# Side-chain recognition between a minibinder and a VapC toxin

Target, a type II toxin-antitoxin system VapC family toxin from the Terrabacteria group: MSKWVLDASALLVLLNREPGSDKVEEALAKGASVTAVNLSEVVAKLNDAGMPEQAIRQALGALPMTVVDFDEDLAYRAGLLRQATRGAGLSLGDRACLALAQRTGVAALTADRGWTTLKVNVSVRAVR

Starting binder, 82 residues: NKKKMMIKVKLYLAELLVRLAVKGVDESEELIEYAFEIFDEAEKDAEENIEDPEEREAVLSAIRESREEAKRKVEEKLKELQ

Predicted complex (target, then binder):
């Protein structure tokens, strides 16, 4: 059972060896999930940086995490989070991450410290 | 160079998988096996794709050193489980 939901920024911290990567490793060791929407964001960033598809699939596919489909339930949850997060400028992917954390009752892990001040019923931790 | 970047990515990934495996994640044995397959891939890629002999040998040396450290970490973990 997962103890964490990762957003795209947290995964990029790990893959880019940024400060806070040890926190993401710890989350993976305890059990982590990521939505397919956030996975897509990471794929796009790696591809933009020049990584070919095969290498991206190898790196992300090897990580011991659960990729969660963006289903109808998460679509409603993410849509309903928009008003509560309007001033923070969160993307659909950001709200998908929060929606999964909400559904599962576990904390979201992010590199965006702005999330820690959100008035949402979701526990959030920053990687740094 | 994209090929050198890819070798570095593989090396980091292999090292990461070993660290996760020694922490005791589920399916640690599979992660260890895959990590060493990735070390092999990185070594093959360096041999085949780095043209400058001095640079190639430096990269190969780094990969081999990392593999030996990974072996040592795995062996230490296995001794702890005895």
């Amino acid at each position: 059972m997962s103890k964490w939901v990762l957003d795209a920024s947290a995964l990029l911290v790990l893959l880019n060896r940024e400060p806070g990567s040890d926190k993401v490793e710890e989350a993976l060791a305890k059990g982590a999930s990521v939505t397919a929407v956030n996975l897509s964001e990471v794929v796009a960033k790696l591809n933009d940086a020049g990584m070919p598809e095969q290498a991206i699939r190898q790196a992300l596919g090897a990580l011991p995490m659960t990729v969660v489909d963006f289903d109808e339930d998460l679509a409603y949850r993410a849509g309903l989070l928009r008003q509560a997060t309007r001033g923070a400028g969160l993307s659909l992917g950001d709200r998908a991450c929060l929606a999964l954390a909400q559904r599962t009752g576990v904390a979201a892990l992010t590199a965006d410290r702005g999330w820690t001040t959100l008035k949402v019923n979701v526990s959030v931790r920053a990687v740094r | 160079n994209k090929k050198k970047m890819m070798i570095k990515v593989k090396l980091y990934l292999a090292e990461l998988l070993v660290r996760l495996a020694v922490k005791g994640v589920d399916e640690s044995e599979e992660l260890i096996e895959y990590a060493f397959e990735i070390f092999d891939e990185a070594e093959k890629d360096a041999e085949e794709n780095i043209e400058d002999p001095e640079e190639r040998e430096a990269v190969l040396s780094a990969i081999r050193e990392s593999r030996e450290e990974a072996k040592r970490k795995v062996e230490e973990k296995l001794k702890e489980l005895q």

The site comprised helical target residues, including Leu14, Glu25, Leu28, Ala29, Gln58, Ala59 and Ala62, and loop residues such as Arg17, Met51, Pro52 and Pro64. The binder met it mainly through its first helix. All structures and binding outcomes here were computed, not measured. Each design introduced binder substitutions into the reference, the best design up to that point.

## 1. Met6Leu

Met6, in the first helix, packed against target Ala55. With leucine, the predicted grip tightened greatly, and this design became the reference. Leu6 lay against target Pro52 instead, where a shorter, less flexible hydrocarbon side chain probably suited the proline ring.

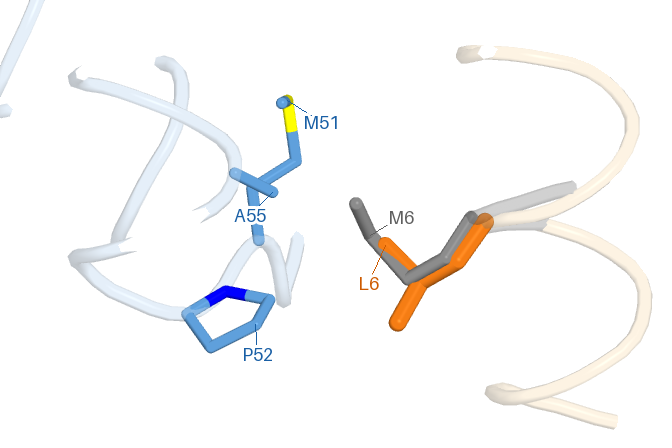
Met6Leu beside target Met51, Pro52 and Ala55, with the old side chain gray, the new one orange and target residues blue. In every panel, a dashed line is a polar contact in that particular model; the text follows the consensus of the predictions, so the two can differ.

## 2. Lys2Arg and Leu31Lys

Lys2 grazed target Gly50, while Leu31, in the second helix, rested on target Pro64. In silico, the pair was a major downgrade. Arg2 remained peripheral, and Lys31 hydrogen-bonded to the backbone of target Ala62. The loss of leucine's packing and of Tyr34's target contacts may have outweighed that bond.

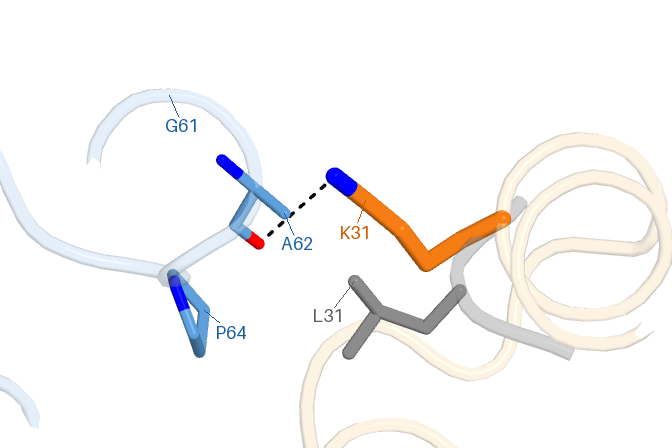
Leu31Lys beside target Gly61, Ala62 and Pro64.

## 3. Val25Ala and Glu33Lys

Val25, in the loop between the first two helices, packed against target Ala29; Glu33 had no steady partner on the target. The variant was predicted to bind better and became the reference. Ala25 only brushed target Ala29 and Pro64, and Lys33 made no lasting contact. A smaller loop residue may have eased the fit, although neither substitution was tested alone.

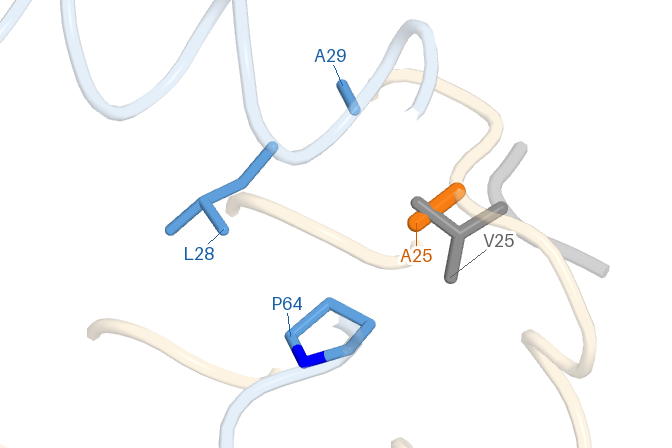
Val25Ala beside target Leu28, Ala29 and Pro64.

## 4. Tyr12Ser and Ile38Ala

Tyr12, in the first helix, hydrogen-bonded to the backbone of target Leu14 and lay against target Arg17. Ile38, in the second, skimmed target Gln58. Computed affinity fell far below that of the reference. No reliable binding mode emerged, perhaps because serine could neither reach the backbone nor replace the ring.

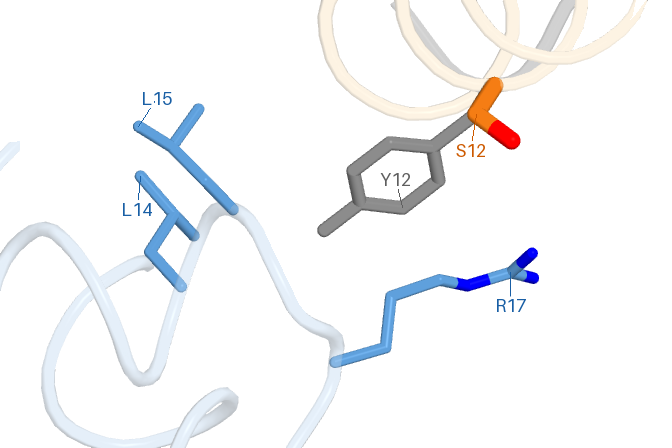
Tyr12Ser beside target Leu14, Leu15 and Arg17.

## 5. Tyr12Phe

This substitution removed only the hydroxyl that bonded to target Leu14. Set against the reference, predicted binding was far inferior. Phe12 still packed against target Arg17 and also met Leu15, but the hydrogen bond was gone and other contacts shifted. The hydroxyl probably helped hold the helix in position.

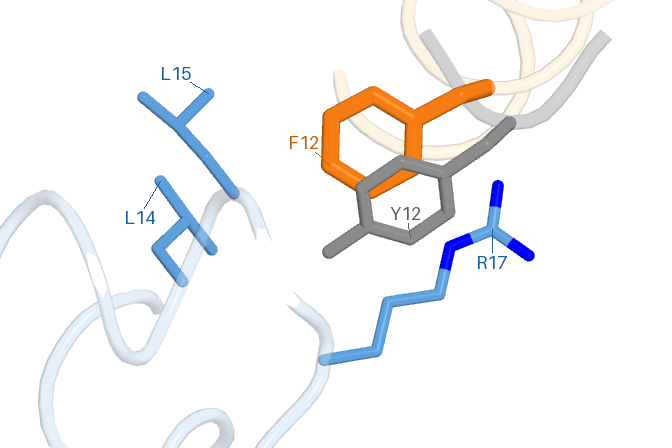
Tyr12Phe beside target Leu14, Leu15 and Arg17.

## 6. Lys10Ala and Leu31Glu

Lys10, in the first helix, lightly touched target Gln58, and Leu31 covered target Pro64. The modelled grip loosened drastically, leaving no dependable pose. A carboxylate beside the nonpolar proline was a plausible cause, though the lost lysine may have contributed.

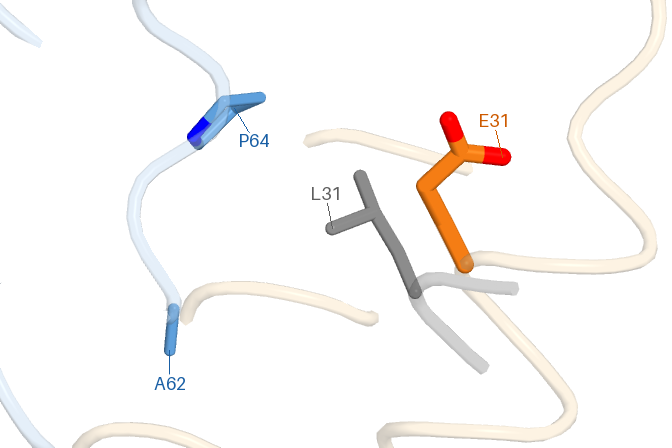
Leu31Glu beside target Ala62 and Pro64.

## 7. Leu13Ile and Leu31Met

Leu13, in the first helix, spanned target Gln58, Ala59 and Ala62, while Leu31 contacted target Pro64. Calculation showed a severe downgrade. Met31 kept the proline contact, but Ile13 retained only target Ala59. Branching nearer the backbone may have spoiled the fit at position 13, although the methionine's effect was not separated.

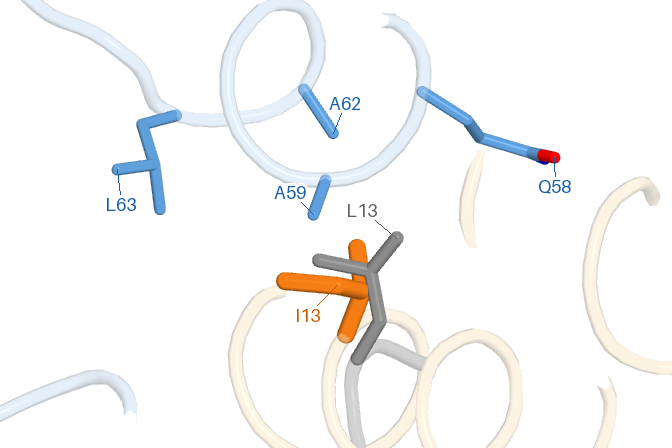
Leu13Ile beside target Gln58, Ala59, Ala62 and Leu63.

## 8. Tyr12Asp and Leu16Lys

Tyr12 engaged target Leu14 and Arg17; Leu16, one turn along, packed against target Leu14 and Glu25. The variant was predicted to bind much worse and could not be placed with confidence. Although target Arg17 and Glu25 offered opposite charges, pairing with them probably could not repay the lost packing and backbone hydrogen bond.

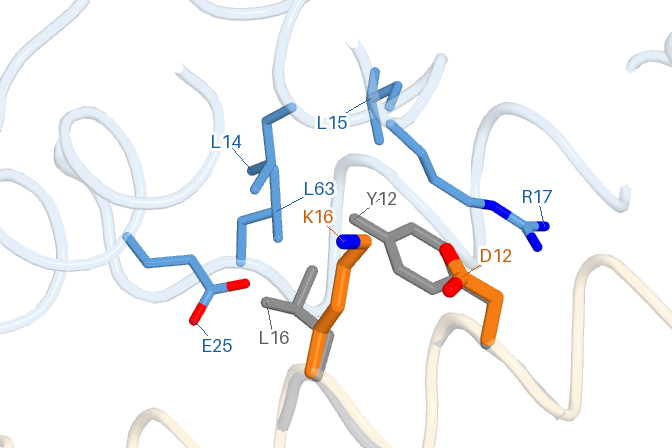
Tyr12Asp and Leu16Lys, laid onto the earlier design's pose, beside target Leu14, Arg17 and Glu25.

## 9. Leu20Asp and Ala25Met

Leu20, in the first helix, sat among target Glu25, Leu28 and Pro64, and Ala25 grazed target Ala29 and Pro64. In silico, affinity declined steeply, and the pose became uncertain. Aspartate would have brought charge into a largely nonpolar patch beside a glutamate, while methionine may have crowded the loop.

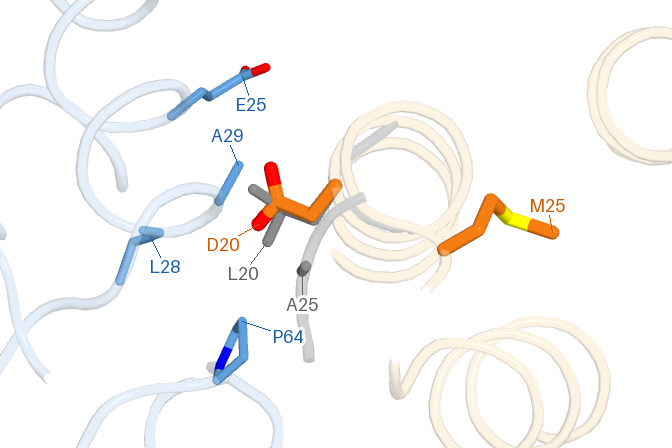
Leu20Asp and Ala25Met, laid onto the earlier design's pose, beside target Glu25, Leu28, Ala29 and Pro64.

## 10. Ala25Leu

Binder Ala25 had only faint contact with target Ala29 and Pro64. Compared with the reference, the leucine variant's computed binding was much poorer. Leu25 packed against target Ala29, but Leu31 left target Pro64 and Leu6 left target Pro52. Bulk in the loop seemed to displace the binder, consistent with the other variants at this position.

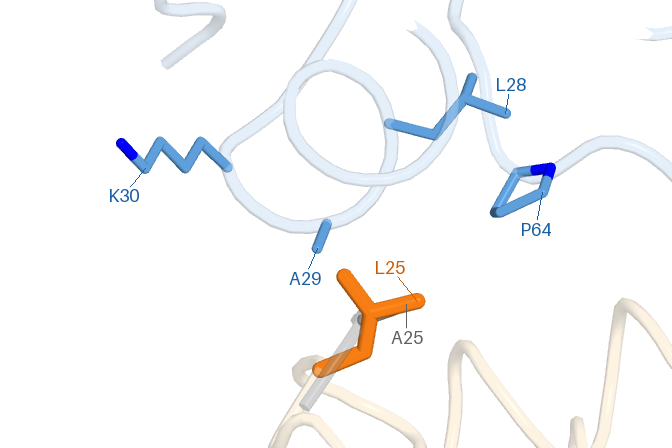
Ala25Leu beside target Leu28, Ala29 and Pro64.

## 11. Leu20Phe

Leu20 occupied the space bounded by target Glu25, Leu28 and Pro64. With phenylalanine, the predicted grip weakened sharply, and no credible arrangement was found. The side chain remained nonpolar, so the ring's size or shape was the likely obstacle.

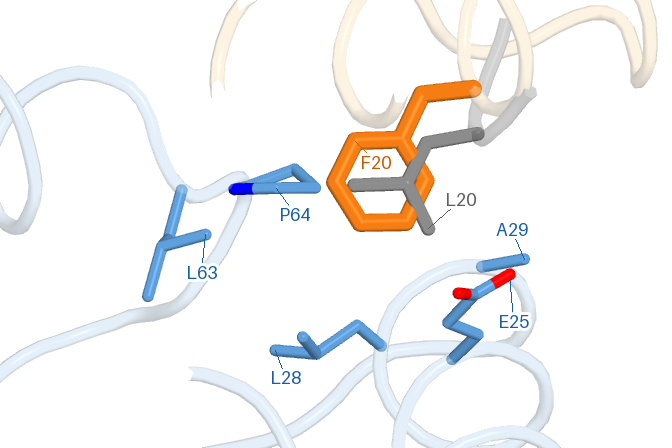
Leu20Phe beside target Glu25, Leu28 and Pro64.

## 12. Lys10Ser and Leu16Asp

Lys10 brushed target Gln58, and Leu16 lay against target Leu14 and Glu25. In the models, the pair amounted to a large downgrade, without a trustworthy pose. Both charges had now accompanied predicted losses at position 16, suggesting a need for nonpolar packing, though neither was tried alone.

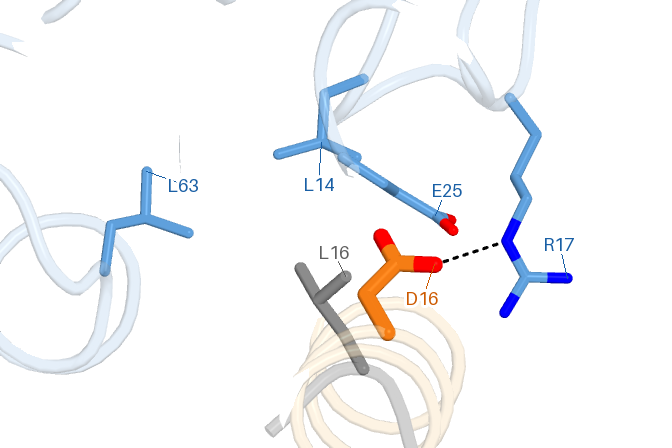
Leu16Asp beside target Leu14, Arg17 and Glu25.

## 13. Lys4Ala and Tyr34Asn

Lys4 had no steady target contact. Tyr34, in the second helix, hydrogen-bonded to target Gln58 and rested on target Ala62. The variant was predicted to bind about as well as the reference, which was retained. Neither new residue engaged the target steadily, so this tyrosine's contacts appeared dispensable.

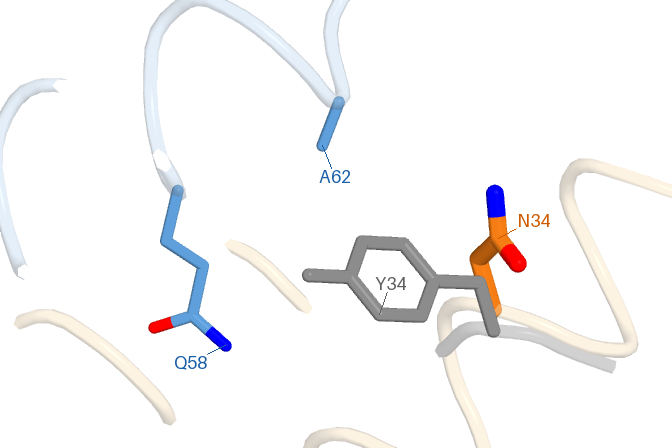
Tyr34Asn beside target Gln58 and Ala62.

## 14. Lys4Leu and Val9Phe

Both positions lay in the first helix, with Lys4 clear of the target and Val9 just reaching target Met51. Computed affinity improved, and this design became the reference. Leu4 stayed uninvolved, whereas Phe9 packed against target Met51 and Ala59, and Lys23 formed a salt bridge with target Glu25. The ring plausibly filled spare room, although its contribution was not isolated.

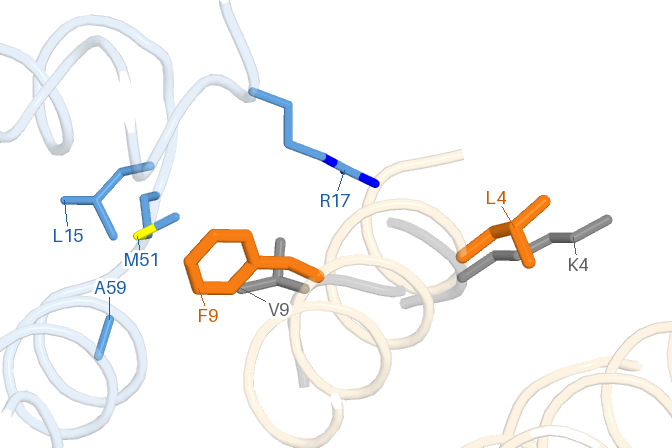
Val9Phe and Lys4Leu, with target Leu15, Arg17, Met51 and Ala59.

## 15. Phe9Met and Glu41Asp

Phe9 bridged target Met51 and Ala59, and Glu41, in the second helix, hydrogen-bonded to target Gln58. Against the reference, predicted binding was inferior. Met9 reached only target Met51, and the shorter Asp41 merely skimmed target Gln58. Either loss could have explained the decline.

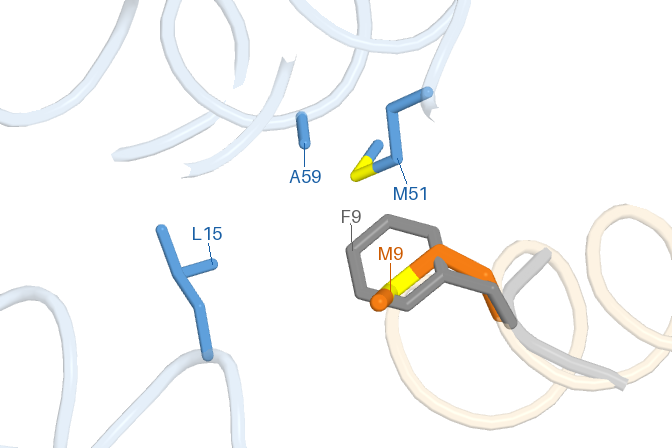
Phe9Met beside target Leu15, Met51 and Ala59.

## 16. Lys10Thr and Leu31Asn

Lys10 made marginal contact with target Gln58, while Leu31 packed against target Pro64. The modelled grip loosened. Neither Thr10 nor Asn31 held a steady target contact, and uncovering the proline was probably the greater cost.

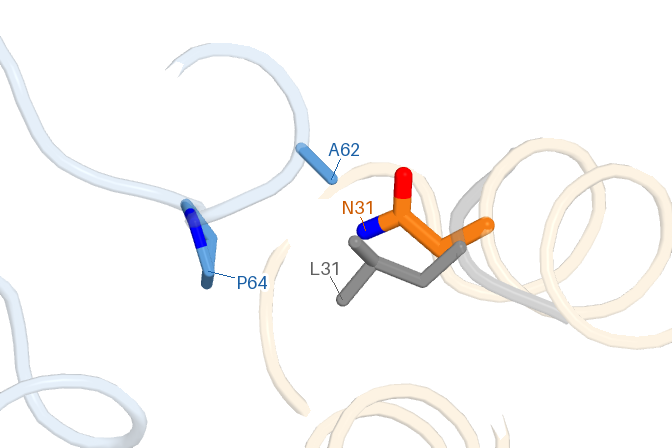
Leu31Asn beside target Ala62 and Pro64.

## The final design and the target's preferences

Design 14 was the best overall, carrying Lys4Leu, Met6Leu, Val9Phe, Val25Ala and Glu33Lys. It was predicted to bind far better than the starting binder, with a confidently modelled interface.

Final sequence: NKKLMLIKFKLYLAELLVRLAVKGADESEELIKYAFEIFDEAEKDAEENIEDPEEREAVLSAIRESREEAKRKVEEKLKELQ

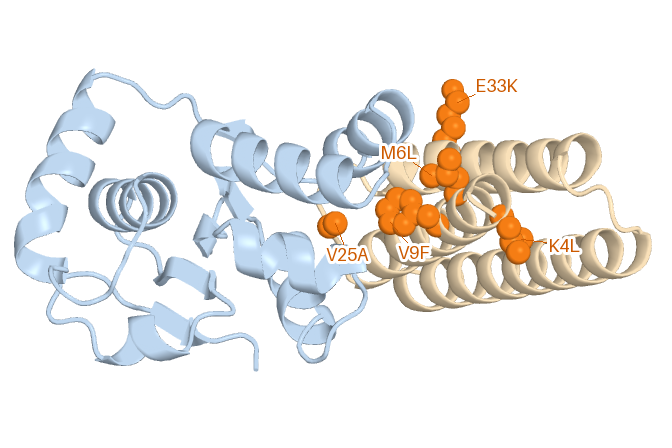
The final complex, with the target pale blue, the binder pale orange and side chains that differ from the start as orange spheres.

The predictions favored a closely fitted, largely nonpolar face on the binder's first helix: Leu6 against target Pro52, Phe9 across target Met51 and Ala59, Leu13 against target Gln58 and Ala59, Leu16 against target Leu14, and Leu20 between target Leu28 and Pro64. Position 12 called for tyrosine, with its hydroxyl bonded to the target backbone. Binder Arg19 and Lys23 paired with target Glu25, though neither was varied.

Beyond that helix, the models favored a small residue at binder position 25 and, less certainly, Leu31 on target Pro64 and Glu41 reaching target Gln58; Tyr34 appeared replaceable. The clearest changes to avoid were removal of the Tyr12 hydroxyl and added bulk at positions 20 and 25. Evidence from paired substitutions also weighed against isoleucine at 13, charges at 16 and 20, and polar side chains at 31.